Interviewer: A phenylalanine lies amid the strands that form this site on the Por secretion system C-terminal sorting domain-containing protein from Chitinophagaceae.

The target sequence is: MHPGNIQLTLLNDGLDLLEVAVSKPGDLILKVLDVQGRIAKTIIEKVELGAQQLYLNMTDLNTGNYVLNAFIGGTFIQAIRFIKP

The starting minibinder is: MSNPDFDYKAIFDKDGKVKKDYDKKSRKGYKRYAKSFGVTDEKEIDRQFDALIENLRKEYLALLKQ

In silico complex, binder last:
């Protein structure tokens, strides 16, 4: 029943690893919010059924605290807090 | 930061109001995750979710004016 789940791993080389498992193919939309609640970045990736690895370019984000909010289409699936070094 | 494929109509009605069922379900989910990363103050959780919705609403309304 759950449409998907994600796991974020911050890497030292400027790209970040997002592991995604979805129950059907579609558009994964990531809304990265800063501490003030503003959308600092939107990332859209097409995903296939099952597990996959995506490399996210978040090098344009300043150092700070963020919440990555994940949607499949318009359906909210998960939030992840991370600290951009 | 283009959002052509984001389904704003699943979230908002034609007047830009968040759909009641969407808000209820998504806020419950967000609250679970916020607690998992250490945010336990319910007022702060609601403020964070409200900020997410409001910024999505601004994007949606901007698209409607195109």
């Amino acid at each position: 029943m759950h449409p998907g789940n994600i796991q974020l791993t911050l890497l030292n080389d400027g790209l970040d690893l997002l592991e995604v498992a979805v129950s059907k193919p579609g558009d994964l939309i990531l809304k990265v919010l800063d501490v003030q609640g503003r959308i600092a970045k939107t990332i859209i990736e097409k995903v296939e059924l099952g597990a996959q690895q995506l490399y996210l370019n978040m090098t344009d984000l300043n150092t700070g605290n963020y919440v990555l909010n994940a949607f499949i289409g318009g359906t909210f699936i998960q939030a992840i807090r991370f600290i951009k070094p | 930061m283009s959002n052509p494929d984001f389904d704003y109509k699943a979230i908002f009605d034609k007047d830009g109001k968040v759909k009641k069922d969407y808000d209820k379900k998504s806020r419950k989910g967000y609250k679970r995750y916020a607690k998992s990363f250490g945010v336990t103050d319910e007022k702060e959780i609601d403020r964070q979710f409200d900020a997410l919705i409001e910024n999505l609403r601004k994007e949606y309304l901007a698209l409607l004016k195109q």

How do they meet?

Designer: That phenylalanine is target F71, contacted by binder F6 from helix 1 and by L52 and L56 from helix 3. Helix 2 runs along the target from G74 to R81. All structures and binding effects discussed here are computed predictions, not measurements.

Interviewer: Each trial mutates the template, meaning the best design so far. What does L52M do?

Designer: Predicted affinity falls sharply. Binder L52 rests against target L33, N69 and F71, whereas the methionine variant has no reliable placement. A longer, more flexible chain may fit that patch poorly.

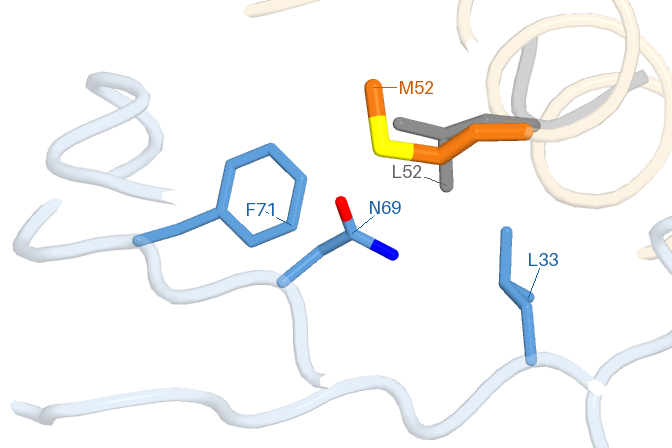
L52M is shown with the old side chain in gray, the new in orange, and target L33, N69 and F71 in blue. Here and below, any dashes link polar atoms that lie close in one sampled model; the text counts only contacts that most of the models share.

Interviewer: And Y33F, in helix 2?

Designer: It comes out behind in the prediction. The ring still meets target Q78 and A79 and adds F76, but binder S26 loses its contact with F76. Removing the hydroxyl may shift how the helix sits.

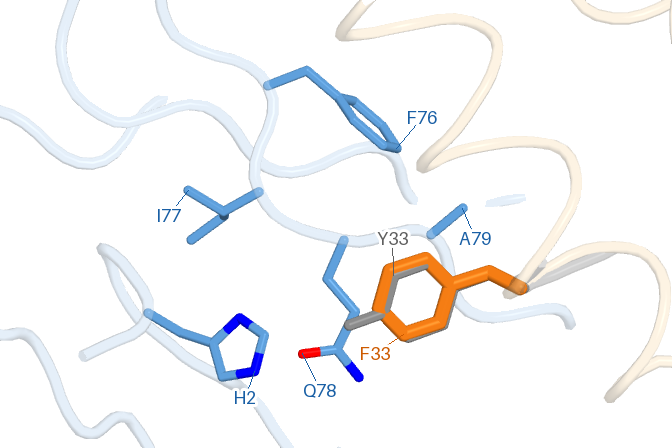
Y33F is shown with target H2, F76, I77, Q78 and A79.

Interviewer: What about D5R, in helix 1?

Designer: Predicted affinity rises, and this becomes the template. The aspartate sits near target D27, another negative charge. Arginine forms a salt bridge with D27 and touches target I44, plausibly turning repulsion into attraction.

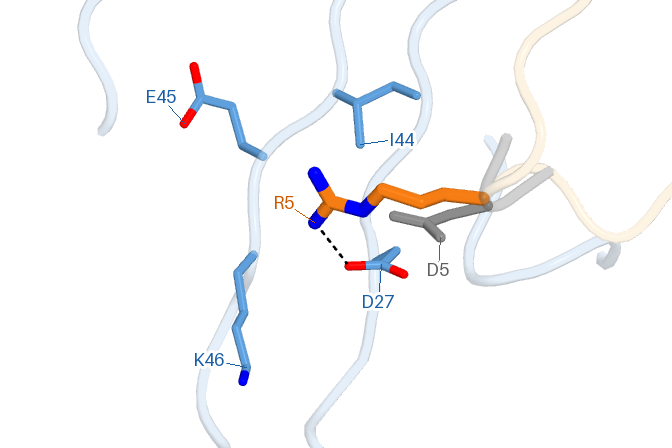
D5R appears beside target D27, I44, E45 and K46.

Interviewer: Next door, how does F6L fare?

Designer: It is expected to reduce affinity. Leucine keeps target I29 and F71 but gives up K31, G73 and G74, and binder R5 loses its salt bridge. A new backbone hydrogen bond between binder D7 and target G73 apparently cannot compensate.

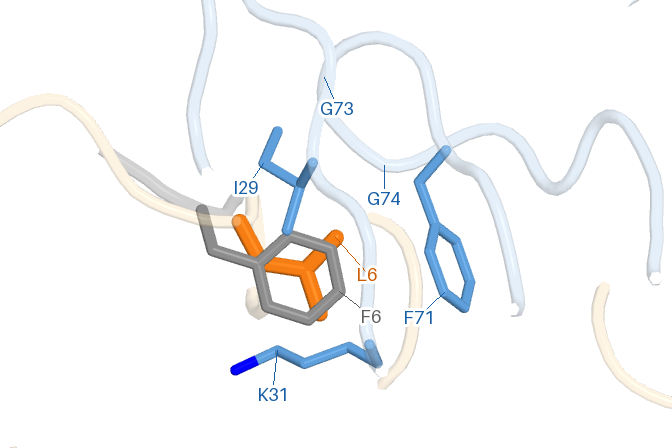
F6L is shown with target I29, K31, F71, G73 and G74.

Interviewer: What happens with S26T, in helix 2?

Designer: It comes out far behind in the prediction. Both residues touch target F76, but binder Y22 loses its hydrogen bond to the F76 backbone. Threonine's extra methyl may disturb the local fit, though the contacts hardly explain so large a drop.

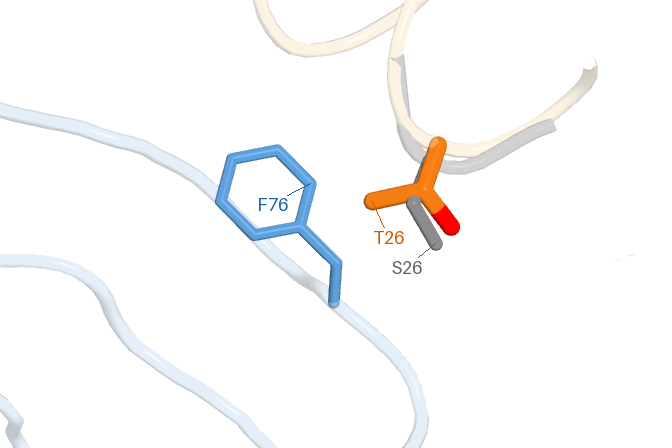
S26T appears beside target F76.

Interviewer: And F6W?

Designer: The variant is expected to be a much weaker binder. Phenylalanine lies among target I29, K31, F71, G73 and G74, while tryptophan yields no dependable bound structure. Taken with leucine, this suggests that the spot suits phenylalanine's size and shape.

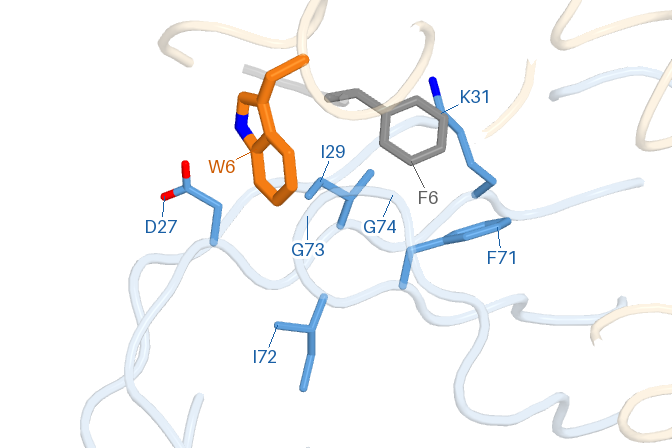
F6W is laid onto the earlier design's pose, near target I29, K31, F71, G73 and G74.

Interviewer: What does V39S do, in a binder loop?

Designer: Predicted affinity falls. Valine only grazes target R81, and serine hydrogen-bonds to it, but binder F37 loses contact with target V67. The new bond may gain little in competition with water.

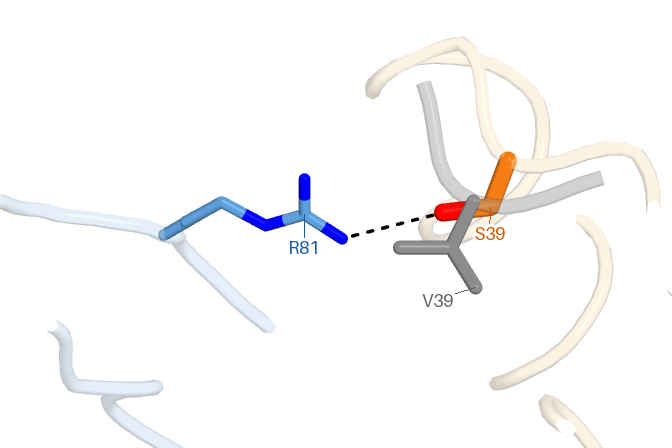
V39S is shown with target R81.

Interviewer: How about D7F, in helix 1?

Designer: It is expected to enhance affinity, and it joins D5R in the template. Aspartate touches only target G73, whereas phenylalanine reaches I29, K31, F71 and G74, probably burying nonpolar surface. The neighbourhood rearranges too: binder M1 takes over contact with target D27 and I44, and R5 loses its salt bridge.

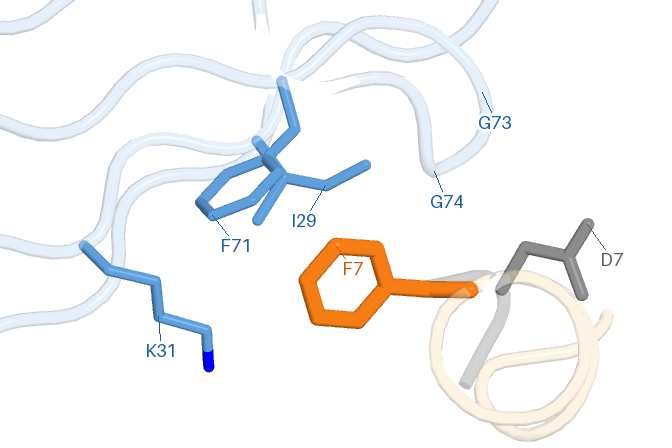
D7F appears among target I29, K31, F71, G73 and G74.

Interviewer: Back in helix 2, what about S26Y?

Designer: This one is expected to be a weaker binder. Tyrosine keeps target F76, adds F71 and hydrogen-bonds to N69, but binder Y30 loses target F76 and A79. As with threonine, added bulk seems to cost a neighbour its contacts.

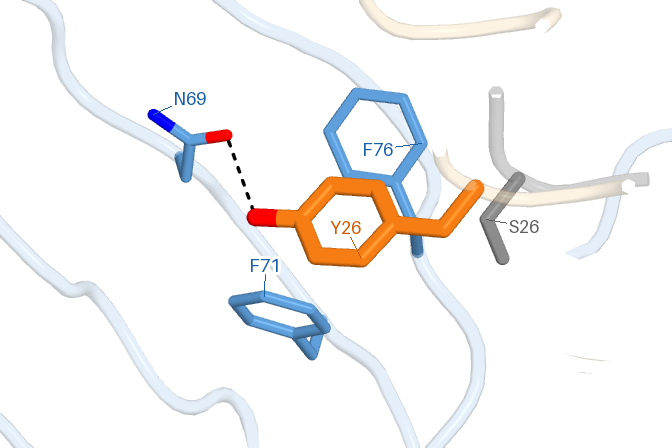
S26Y is shown with target N69, F71 and F76.

Interviewer: And F37A, further along that helix?

Designer: Predicted affinity is about unchanged, and the template keeps F37. The phenylalanine contacts target V67, A79, I80 and R81, while alanine only brushes R81. Binder Y30 and Q48 gain hydrogen bonds to R81, and V39 settles against it, which may offset the loss.

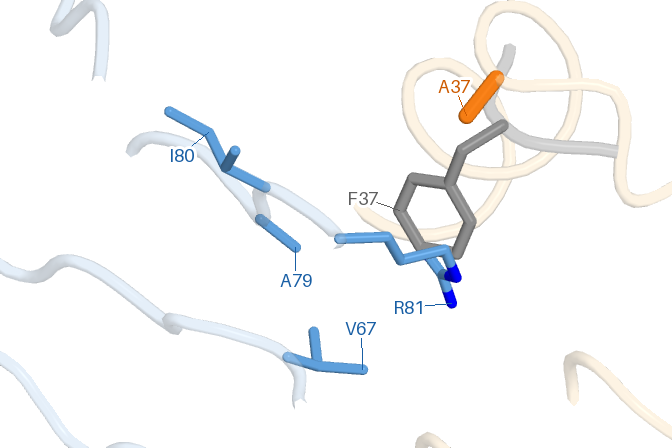
F37A appears beside target V67, A79, I80 and R81.

Interviewer: What does F7M do?

Designer: It is expected to reduce affinity. Methionine retains target I29, F71 and G74 but loses K31. A flat ring may cover the lysine's hydrocarbon stem better than a flexible chain does.

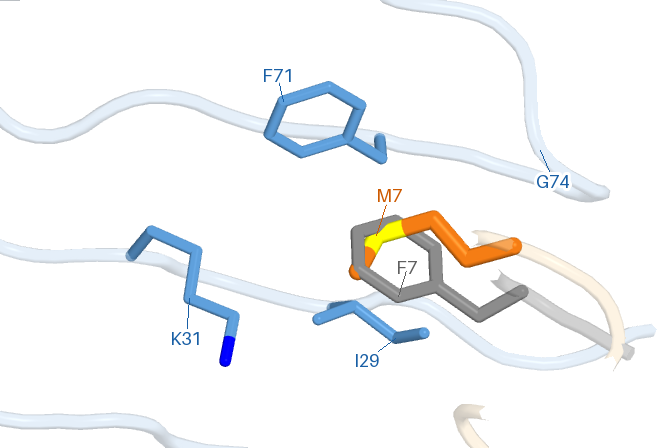
F7M is shown with target I29, K31, F71 and G74.

Interviewer: And F7V?

Designer: Predicted affinity falls steeply, and the binder cannot be placed with confidence. Valine is probably too short to span target I29, K31, F71 and G74 as the ring does, and its branching suits helices poorly.

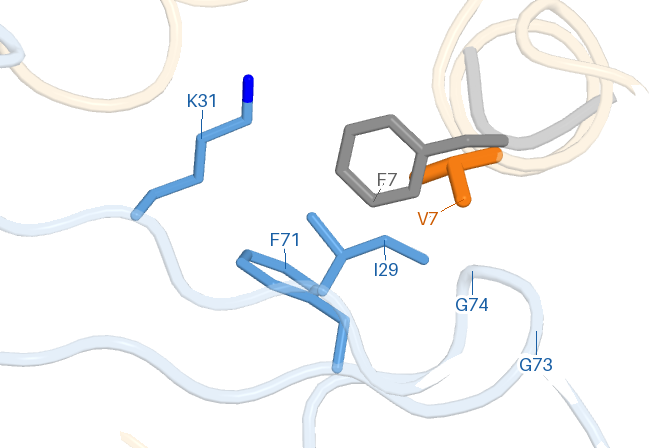
F7V is laid onto the earlier design's pose, with target I29, K31, F71, G73 and G74.

Interviewer: In helix 3, how does L52F fare?

Designer: The prediction puts it far behind. The ring keeps leucine's partners and adds target K31 and I39, yet binder M1 loses target D27 and binder S26 loses target F76. Considering methionine too, leucine's shape seems to matter more than extra contact.

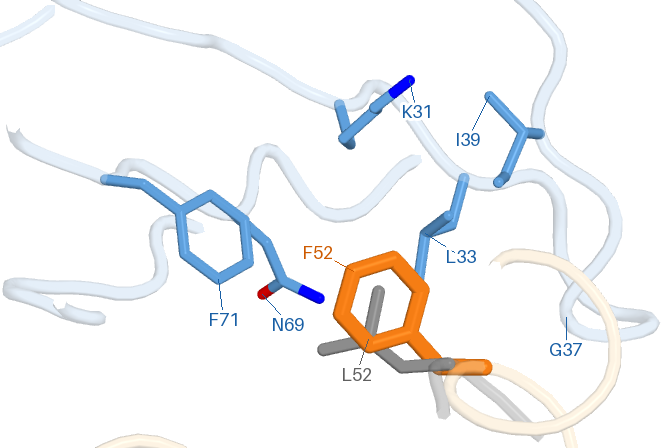
L52F appears among target K31, L33, G37, I39, N69 and F71.

Interviewer: What about F7E?

Designer: It is expected to reduce affinity greatly, and no trustworthy complex emerges. Glutamate would put a charge against target I29 and F71 in place of the ring, a cost that nearby K31 apparently cannot repay.

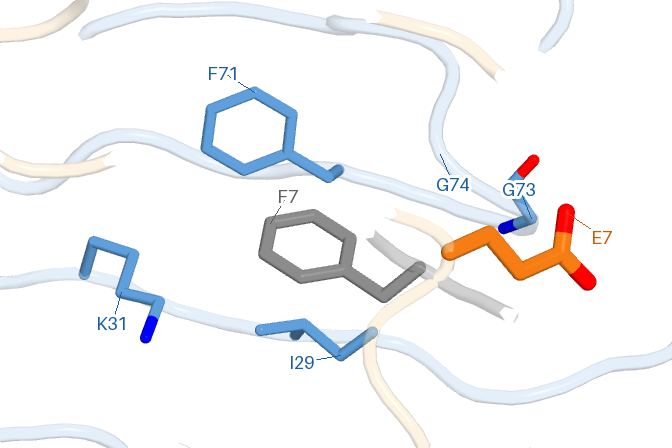
F7E is shown with target I29, K31, F71, G73 and G74.

Interviewer: And L56D, in helix 3?

Designer: That is expected to be a far weaker binder. Leucine leans on target K31, while the aspartate variant has no convincing bound arrangement. Despite the opposite charges, this position probably needs nonpolar contact along the lysine, and binder E59 already supplies a salt bridge.

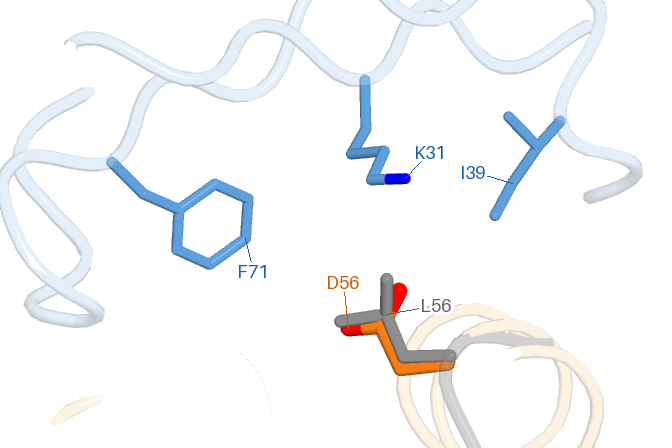
L56D is laid onto the earlier design's pose, beside target K31, I39 and F71.

Interviewer: What happens with G29F, in helix 2?

Designer: It comes out behind in the prediction. Glycine scarcely reaches target F76, and phenylalanine contacts both F76 and H2. However, binder Y33 loses target A79 and binder F37 loses target V67, suggesting that the bulk nudges the helix out of place.

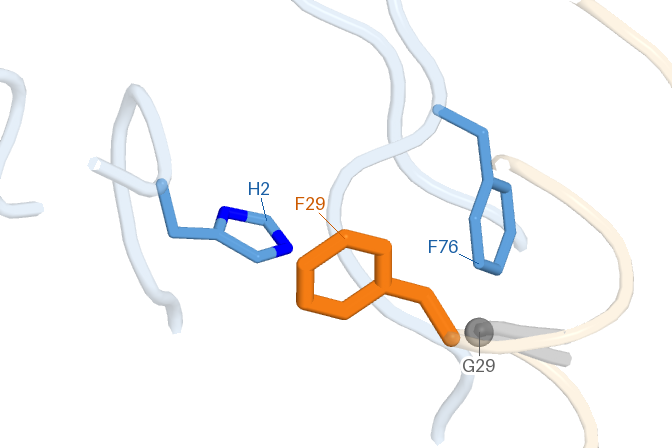
G29F appears beside target H2 and F76.

Interviewer: Which design is best overall?

Designer: The one carrying D5R and D7F, whose predicted affinity is far above that of the start and whose interface is confidently modelled.

Its sequence is: MSNPRFFYKAIFDKDGKVKKDYDKKSRKGYKRYAKSFGVTDEKEIDRQFDALIENLRKEYLALLKQ

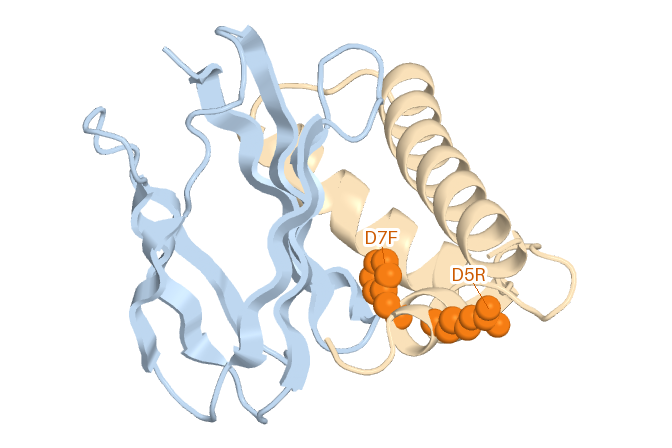
The final complex shows the target in pale blue and the binder in pale orange, with the D5R and D7F side chains as orange spheres.

Interviewer: So what does this target want from a binder?

Designer: The predictions favor closely fitted nonpolar side chains around target F71 and K31: phenylalanine at binder position 7 and leucine at 52 and 56. Phenylalanine is also preferred at 6, although those comparisons precede D7F, and in the final design F6 touches only target G73. Arginine beats aspartate at 5, perhaps by removing repulsion, since its salt bridge does not persist.

Along helix 2, they favor small residues at 26 and 29, near target F76, and tyrosine at 33, while 37 tolerates alanine. Binder Y8, Y22, N55 and E59 supply polar contacts and Y30 adds packing, though no trial tests them.

They argue against acidic residues at 5, 7 and 56, against serine at 39, and against added bulk that gains contacts for one residue while its neighbours lose theirs.